Researcher: The target is a DUF4258 domain-containing protein from unclassified Betaproteobacteria: MEVAAMATYFTEHARARMQQRGISAAAIDMLLSYGRTSHDHHGGEIVFFDKAARERLAKQDPAAARLARTYAVLGSDGMVVTVGHRYRRIRH

The starting design is a 65-residue minibinder: QTAMLWIVIYDNENEKALLSRFFTFPYDPDDYGIDEEFAEDLAEILEEIFPDYDVIVPFDVFEDQ

The two are predicted to dock like this:
């Protein structure tokens, strides 16, 4: 696995979003280690947890459930450009 | 200000994106237009249409330099 840990650096913007949105570096480390990636035409990547991973995380505890909704956007240089939470469908 | 909107529909079975479209455009918070609420609504709609796919619609705003 040649691209592990490529996004070990956060841009200033990403750090601001992490603080604003309550997303820790540890959460991003987990996401980068175990998440799925999807690449765009311009060299950027999005990292997120797939359905199976989200279902496993949702069964553990509230912190894991929040982790399940986290995504990170990586630039072509491998830095984390921004982070956020994906849409969460309300059930009930 | 410059907005980013990314629409991703990921096929879990084939482990690849069915759709991935990345957009940037000028952003004015005082104008009617595409914002974070729009992106959340779009994700909800797409998840309802494609319930077996992972739908991620990131939205963010960056400062111009």
């Amino acid at each position: 696995m040649e691209v592990a840990a490529m996004a070990t650096y956060f841009t200033e913007h990403a750090r601001a979003r992490m603080q604003q949105r309550g997303i820790s570096a540890a959460a991003i480390d987990m996401l980068l280690s175990y998440g799925r990636t999807s690449h765009d035409h311009h060299g950027g990547e999005i990292v997120f947890f797939d359905k199976a991973a989200r279902e496993r995380l949702a069964k553990q505890d509230p912190a894991a459930a929040r982790l399940a909704r986290t995504y990170a956007v990586l630039g072509s240089d491998g830095m984390v450009v921004t982070v956020g939470h994906r849409y969460r469908r309300i059930r009930h | 200000q410059t907005a980013m909107l990314w629409i991703v529909i990921y096929d879990n079975e084939n482990e690849k994106a069915l759709l991935s479209r990345f957009f940037t455009f000028p952003y004015d918070p005082d104008d009617y237009g595409i914002d974070e609420e729009f992106a959340e609504d779009l994700a909800e709609i797409l998840e309802e249409i494609f319930p077996d796919y992972d739908v991620i619609v990131p939205f963010d705003v960056f400062e111009d330099q």

How does it sit?

Modeller: Every structure and binding outcome here is a computed prediction, with nothing measured experimentally. The binder's first strand sets W6 against target I46 and V73, and Y10 against F48. On its second strand, E15 pairs with target R36 and F22 touches D40. Its helix rests on target Y87. Along its third strand, D54 forms salt bridges with target R54 and R86, D60 does so with R17 and R21, and F62 lies against H13, V81 and T82.

Researcher: What happens with Y10D, E15Y, A43I and V61I in the binder?

Modeller: The result is a far poorer predicted binder, with no reliable placement on the target. Removing the ring beside target F48 and the charge paired with R36 may both hurt, but the four substitutions cannot be separated.

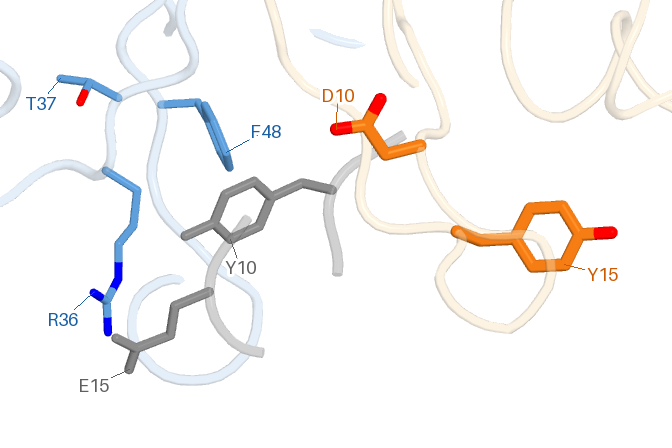
Y10D and E15Y, overlaid on the earlier pose near target R36, T37 and F48, with old side chains gray, new ones orange and target residues blue. Only one of the repeated predictions is pictured each time, with dashes for its possible hydrogen bonds; the text follows the consensus of the predictions, so the two can differ.

Researcher: What about W6Y with E47K?

Modeller: Predicted binding is about the same, so the start remains the incumbent. Tyrosine still covers target I46 and V73 and adds hydrogen bonds to the backbone of S38, D40 and G44, while lysine only grazes target Y87. Extra hydrogen bonds need not bring a net gain.

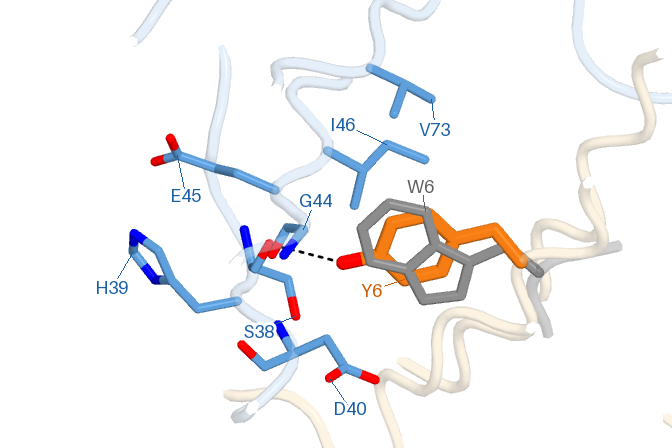
W6Y among target S38, D40, G44, I46 and V73.

Researcher: And F22L, D35N, E40K and E47K?

Modeller: This is an equally good predicted binder, more or less, and is not kept. Binder L22 touches target D40 as phenylalanine did, and position 35 stays out of steady contact. K40 settles against target Y87 as K47 leaves it, possibly an even trade.

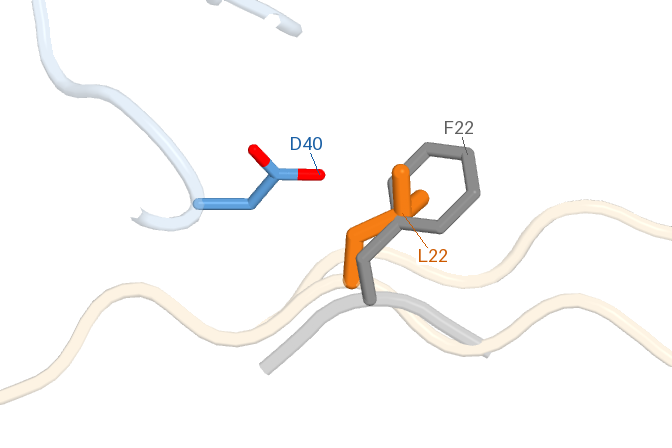
F22L beside target D40.

Researcher: How do E44A, E47R, D60M and F62R fare?

Modeller: They make a much poorer predicted binder, whose pose is uncertain. Methionine cannot replace aspartate's salt bridges to target R17 and R21 or its hydrogen bonds to H13 and T82. F62R also puts positive charge near those arginines, which may compound the loss.

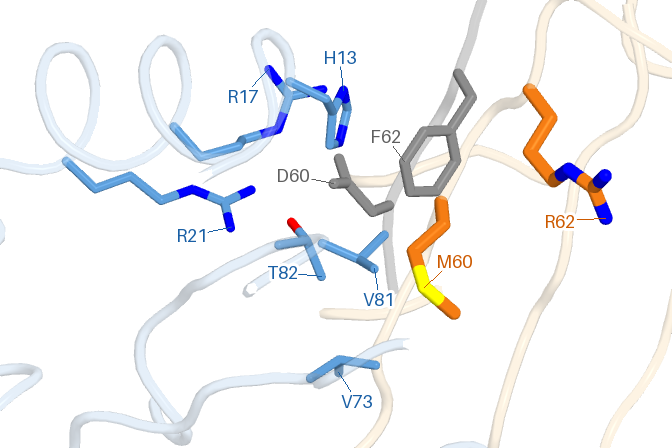
D60M and F62R with target H13, R17, R21 and T82.

Researcher: What do E44K and D54L do?

Modeller: The pair gives a poorer predicted binder. Binder K44 still touches target Y87. L54 lies against target F48 and R86 but loses the salt bridges to R54 and R86, and binder V55 loses its backbone hydrogen bond to R86. This basic patch probably prefers an acid.

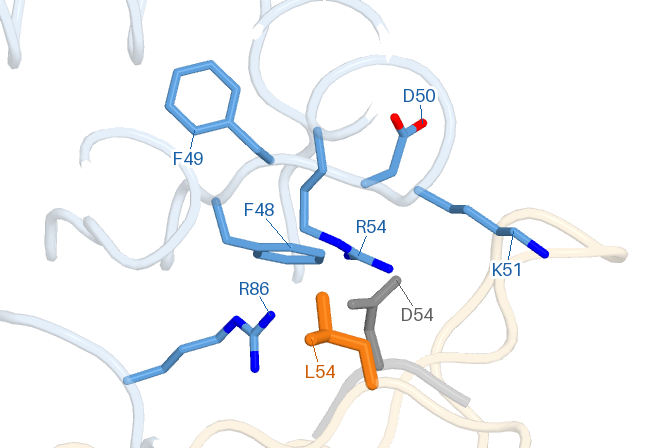
D54L near target F48, R54 and R86.

Researcher: Suppose the substitutions are S20M, E44D and D60G.

Modeller: That variant is a far poorer predicted binder and cannot be placed reliably. Glycine removes the carboxylate facing target R17 and R21 and tends to loosen strands. This is a plausible cause, though methionine could also crowd target H39 and D40, which serine only brushed.

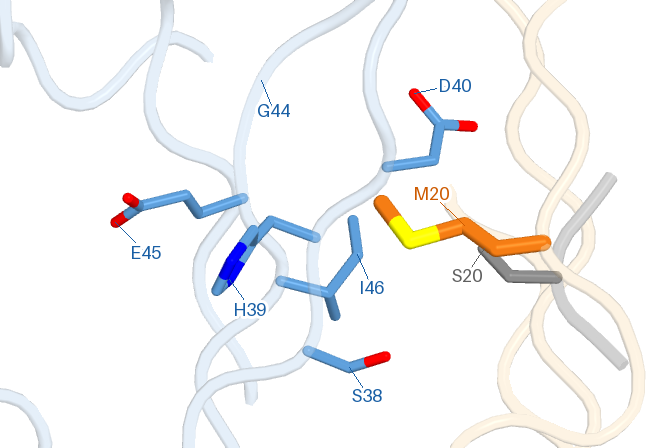
S20M near target S38, H39 and D40.

Researcher: And E44A, D60K and F62W?

Modeller: Again the design is a much poorer predicted binder without a dependable pose. Lysine reverses the charge that paired with target R17 and R21, so repulsion is a reasonable inference, though the other substitutions may contribute.

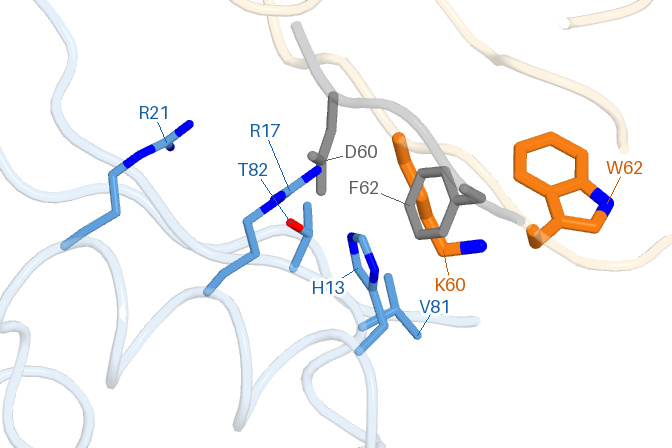
D60K and F62W with target H13, R17, R21 and V81.

Researcher: What comes of W6F, S20E and D60E?

Modeller: A far poorer predicted binder, which the contacts do not readily explain. Binder E60 retains the salt bridges and hydrogen bonds, F6 still meets target I46 and V73, and E20 gains a hydrogen bond to target S38. Binder E15 does lose its pairing with target R36, but no single cause stands out.

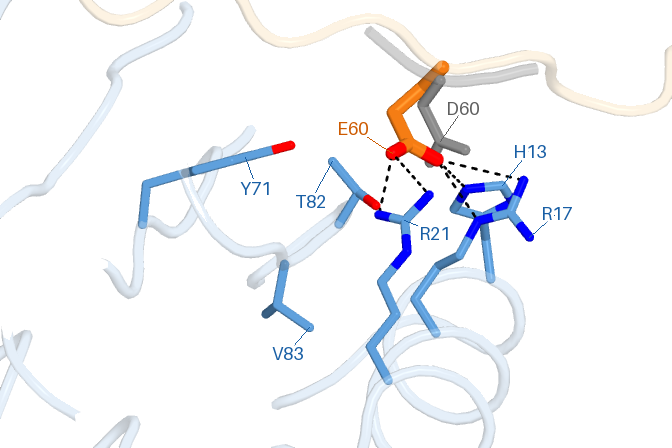
D60E among target H13, R17, R21 and T82.

Researcher: What about W6F with E47D?

Modeller: This is a better predicted binder and becomes the incumbent. Phenylalanine fits against target G44, E45, I46 and V73. Where binder E47 touched target Y87, the shorter aspartate forms a salt bridge with R89. Either substitution could supply the gain, and W6F alone now seems unlikely to explain the previous trial.

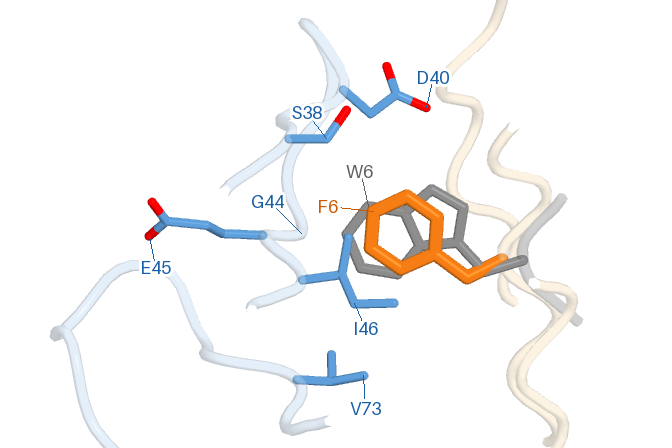
W6F against target G44, E45, I46 and V73.

Researcher: On that incumbent, what do F22K, E40K and A43K do?

Modeller: Together they yield a better predicted binder, and all are carried forward. Binder K22 gives up the ring's packing but keeps a backbone hydrogen bond to target D40, whose charge may suit lysine. Binder K40 and K43 lie against target Y87, plausibly using their long hydrocarbon stems, although K43 sits near the like charge of target R86.

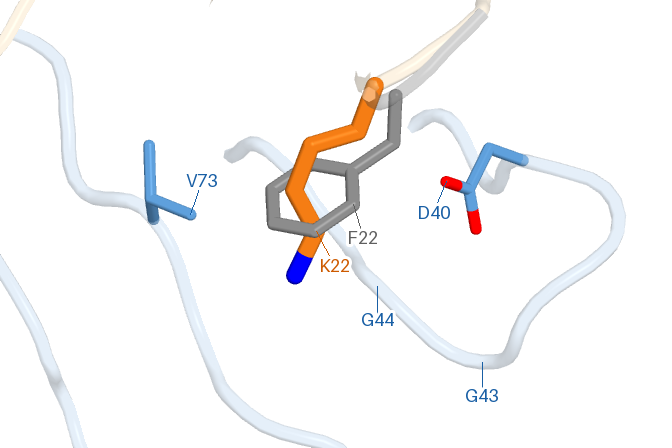
F22K beside target D40, G43 and G44.

Researcher: How about N12D, E15K, R21E and P58V?

Modeller: The combination is a better predicted binder and takes over as incumbent. Binder position 15 trades its salt bridge with target R36 for one with D50. D12 keeps the hydrogen bond to target K51's backbone, E21 only skims target H41, and V58 holds target Y71 while leaving I46. The new pairing may help, despite like charges meeting between binder K15 and target R36, and binder D12 and target D50.

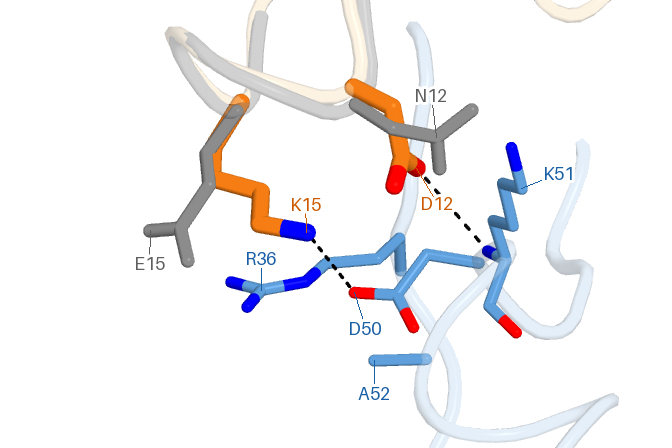
N12D and E15K near target R36, D50 and K51.

Researcher: What follows from Y10L, K22R, A39Y and F62Q?

Modeller: They produce a far poorer predicted binder. Binder L10 and R22 keep their predecessors' partners, Y39 rests on target Y87, and Q62 keeps target H13 but loses T82. Losing the rings at binder positions 10 and 62 may matter, but these modest contact changes hardly explain so large a drop.

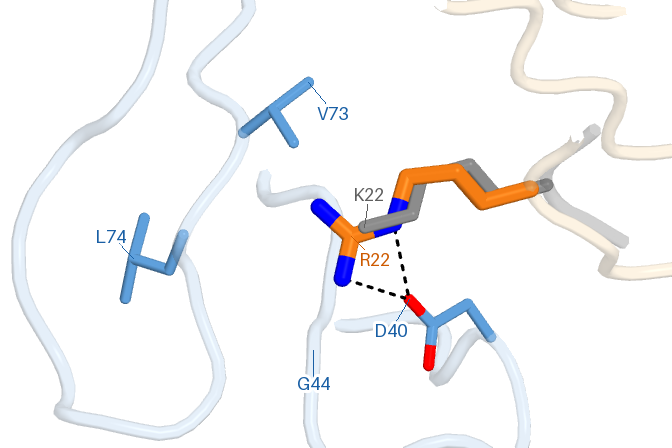
K22R with target D40, G44 and V73.

Researcher: And F6I, Y10H, E36T and A39G?

Modeller: This one is a poorer predicted binder. Binder I6 keeps target I46 and V73 but loses D40 and E45. H10 no longer reaches target R36, and T36 drops the hydrogen bond to target Y87. Smaller side chains may cover the surface less well, and glycine may weaken the helix.

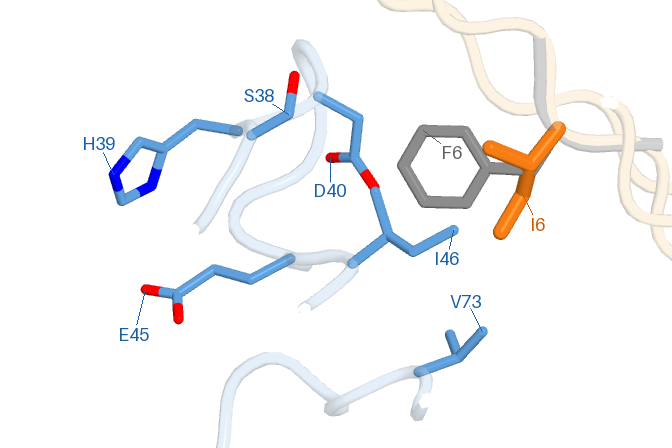
F6I near target D40, E45, I46 and V73.

Researcher: How does D12E with K15L compare?

Modeller: It is neither a better nor a poorer predicted binder, so the incumbent stays. Binder E12 keeps the bond to target K51's backbone, while L15 still touches target R36. Leucine gives up both attraction to target D50 and repulsion from R36, which might cancel.

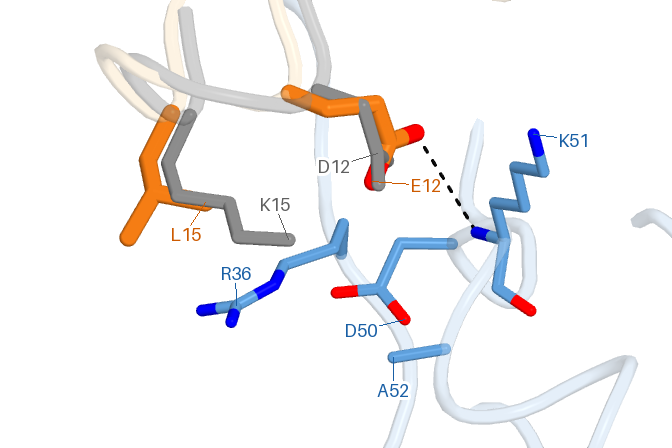
D12E and K15L beside target R36, D50 and K51.

Researcher: What about A39D and F62W?

Modeller: A poorer predicted binder results. Tryptophan adds target V81 to its contacts with H13 and T82, while aspartate loses alanine's faint touch on target Y87. Binder E36 also loses its hydrogen bond to Y87 as E44 gains one. The helix may sit less favorably, but neither substitution is isolated.

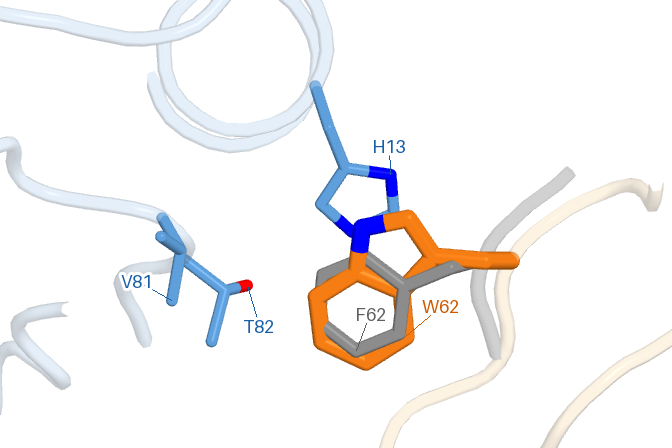
F62W against target H13, V81 and T82.

Researcher: And K22R with Y32P?

Modeller: Predicted binding is essentially unchanged, and the incumbent stands. Arginine preserves the salt bridge to target D40, and binder loop position 32 makes no lasting contact either way. This suggests K22R was not behind the earlier large drop.

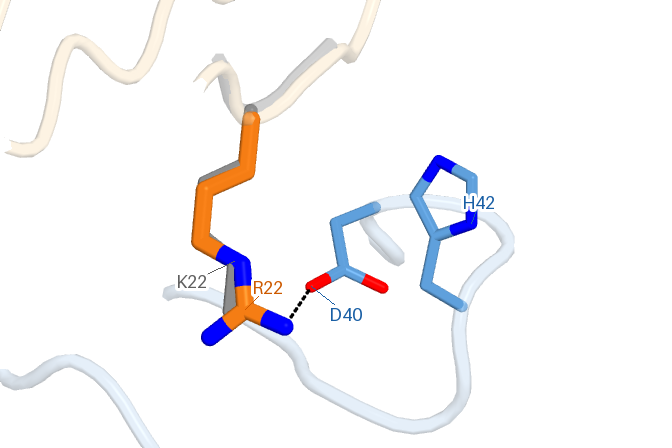
K22R near target D40 and H42.

Researcher: Which design is best overall?

Modeller: The incumbent, carrying W6F, N12D, E15K, R21E, F22K, E40K, A43K, E47D and P58V. It is a far better predicted binder than the start, with a confidently modelled interface.

Its sequence is: QTAMLFIVIYDDENKKALLSEKFTFPYDPDDYGIDEEFAKDLKEILDEIFPDYDVIVVFDVFEDQ

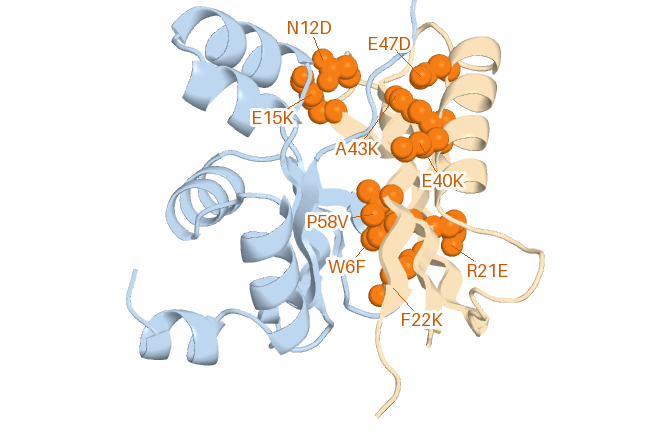
The final complex, with the target pale blue, the binder pale orange and side chains that differ from the start as orange spheres.

Researcher: What does this target want from a binder?

Modeller: The predictions favor acids facing its arginines: binder D60 at target R17 and R21, D54 at target R54 and R86, and D47 at target R89. They also favor aromatic cover, with binder F6 over target I46 and V73, Y10 over F48, and F62 over H13 and T82. Lysine or arginine at binder position 22 suits target D40, and long helix side chains such as K40 and K43 suit target Y87.

Above all, they argue against replacing binder D60, since every variant doing so is a far poorer predicted binder, even with glutamate. Leucine at 54, smaller residues at 10 and replacements for F62 also look unfavorable. Because the substitutions come in groups, each of these preferences remains an inference.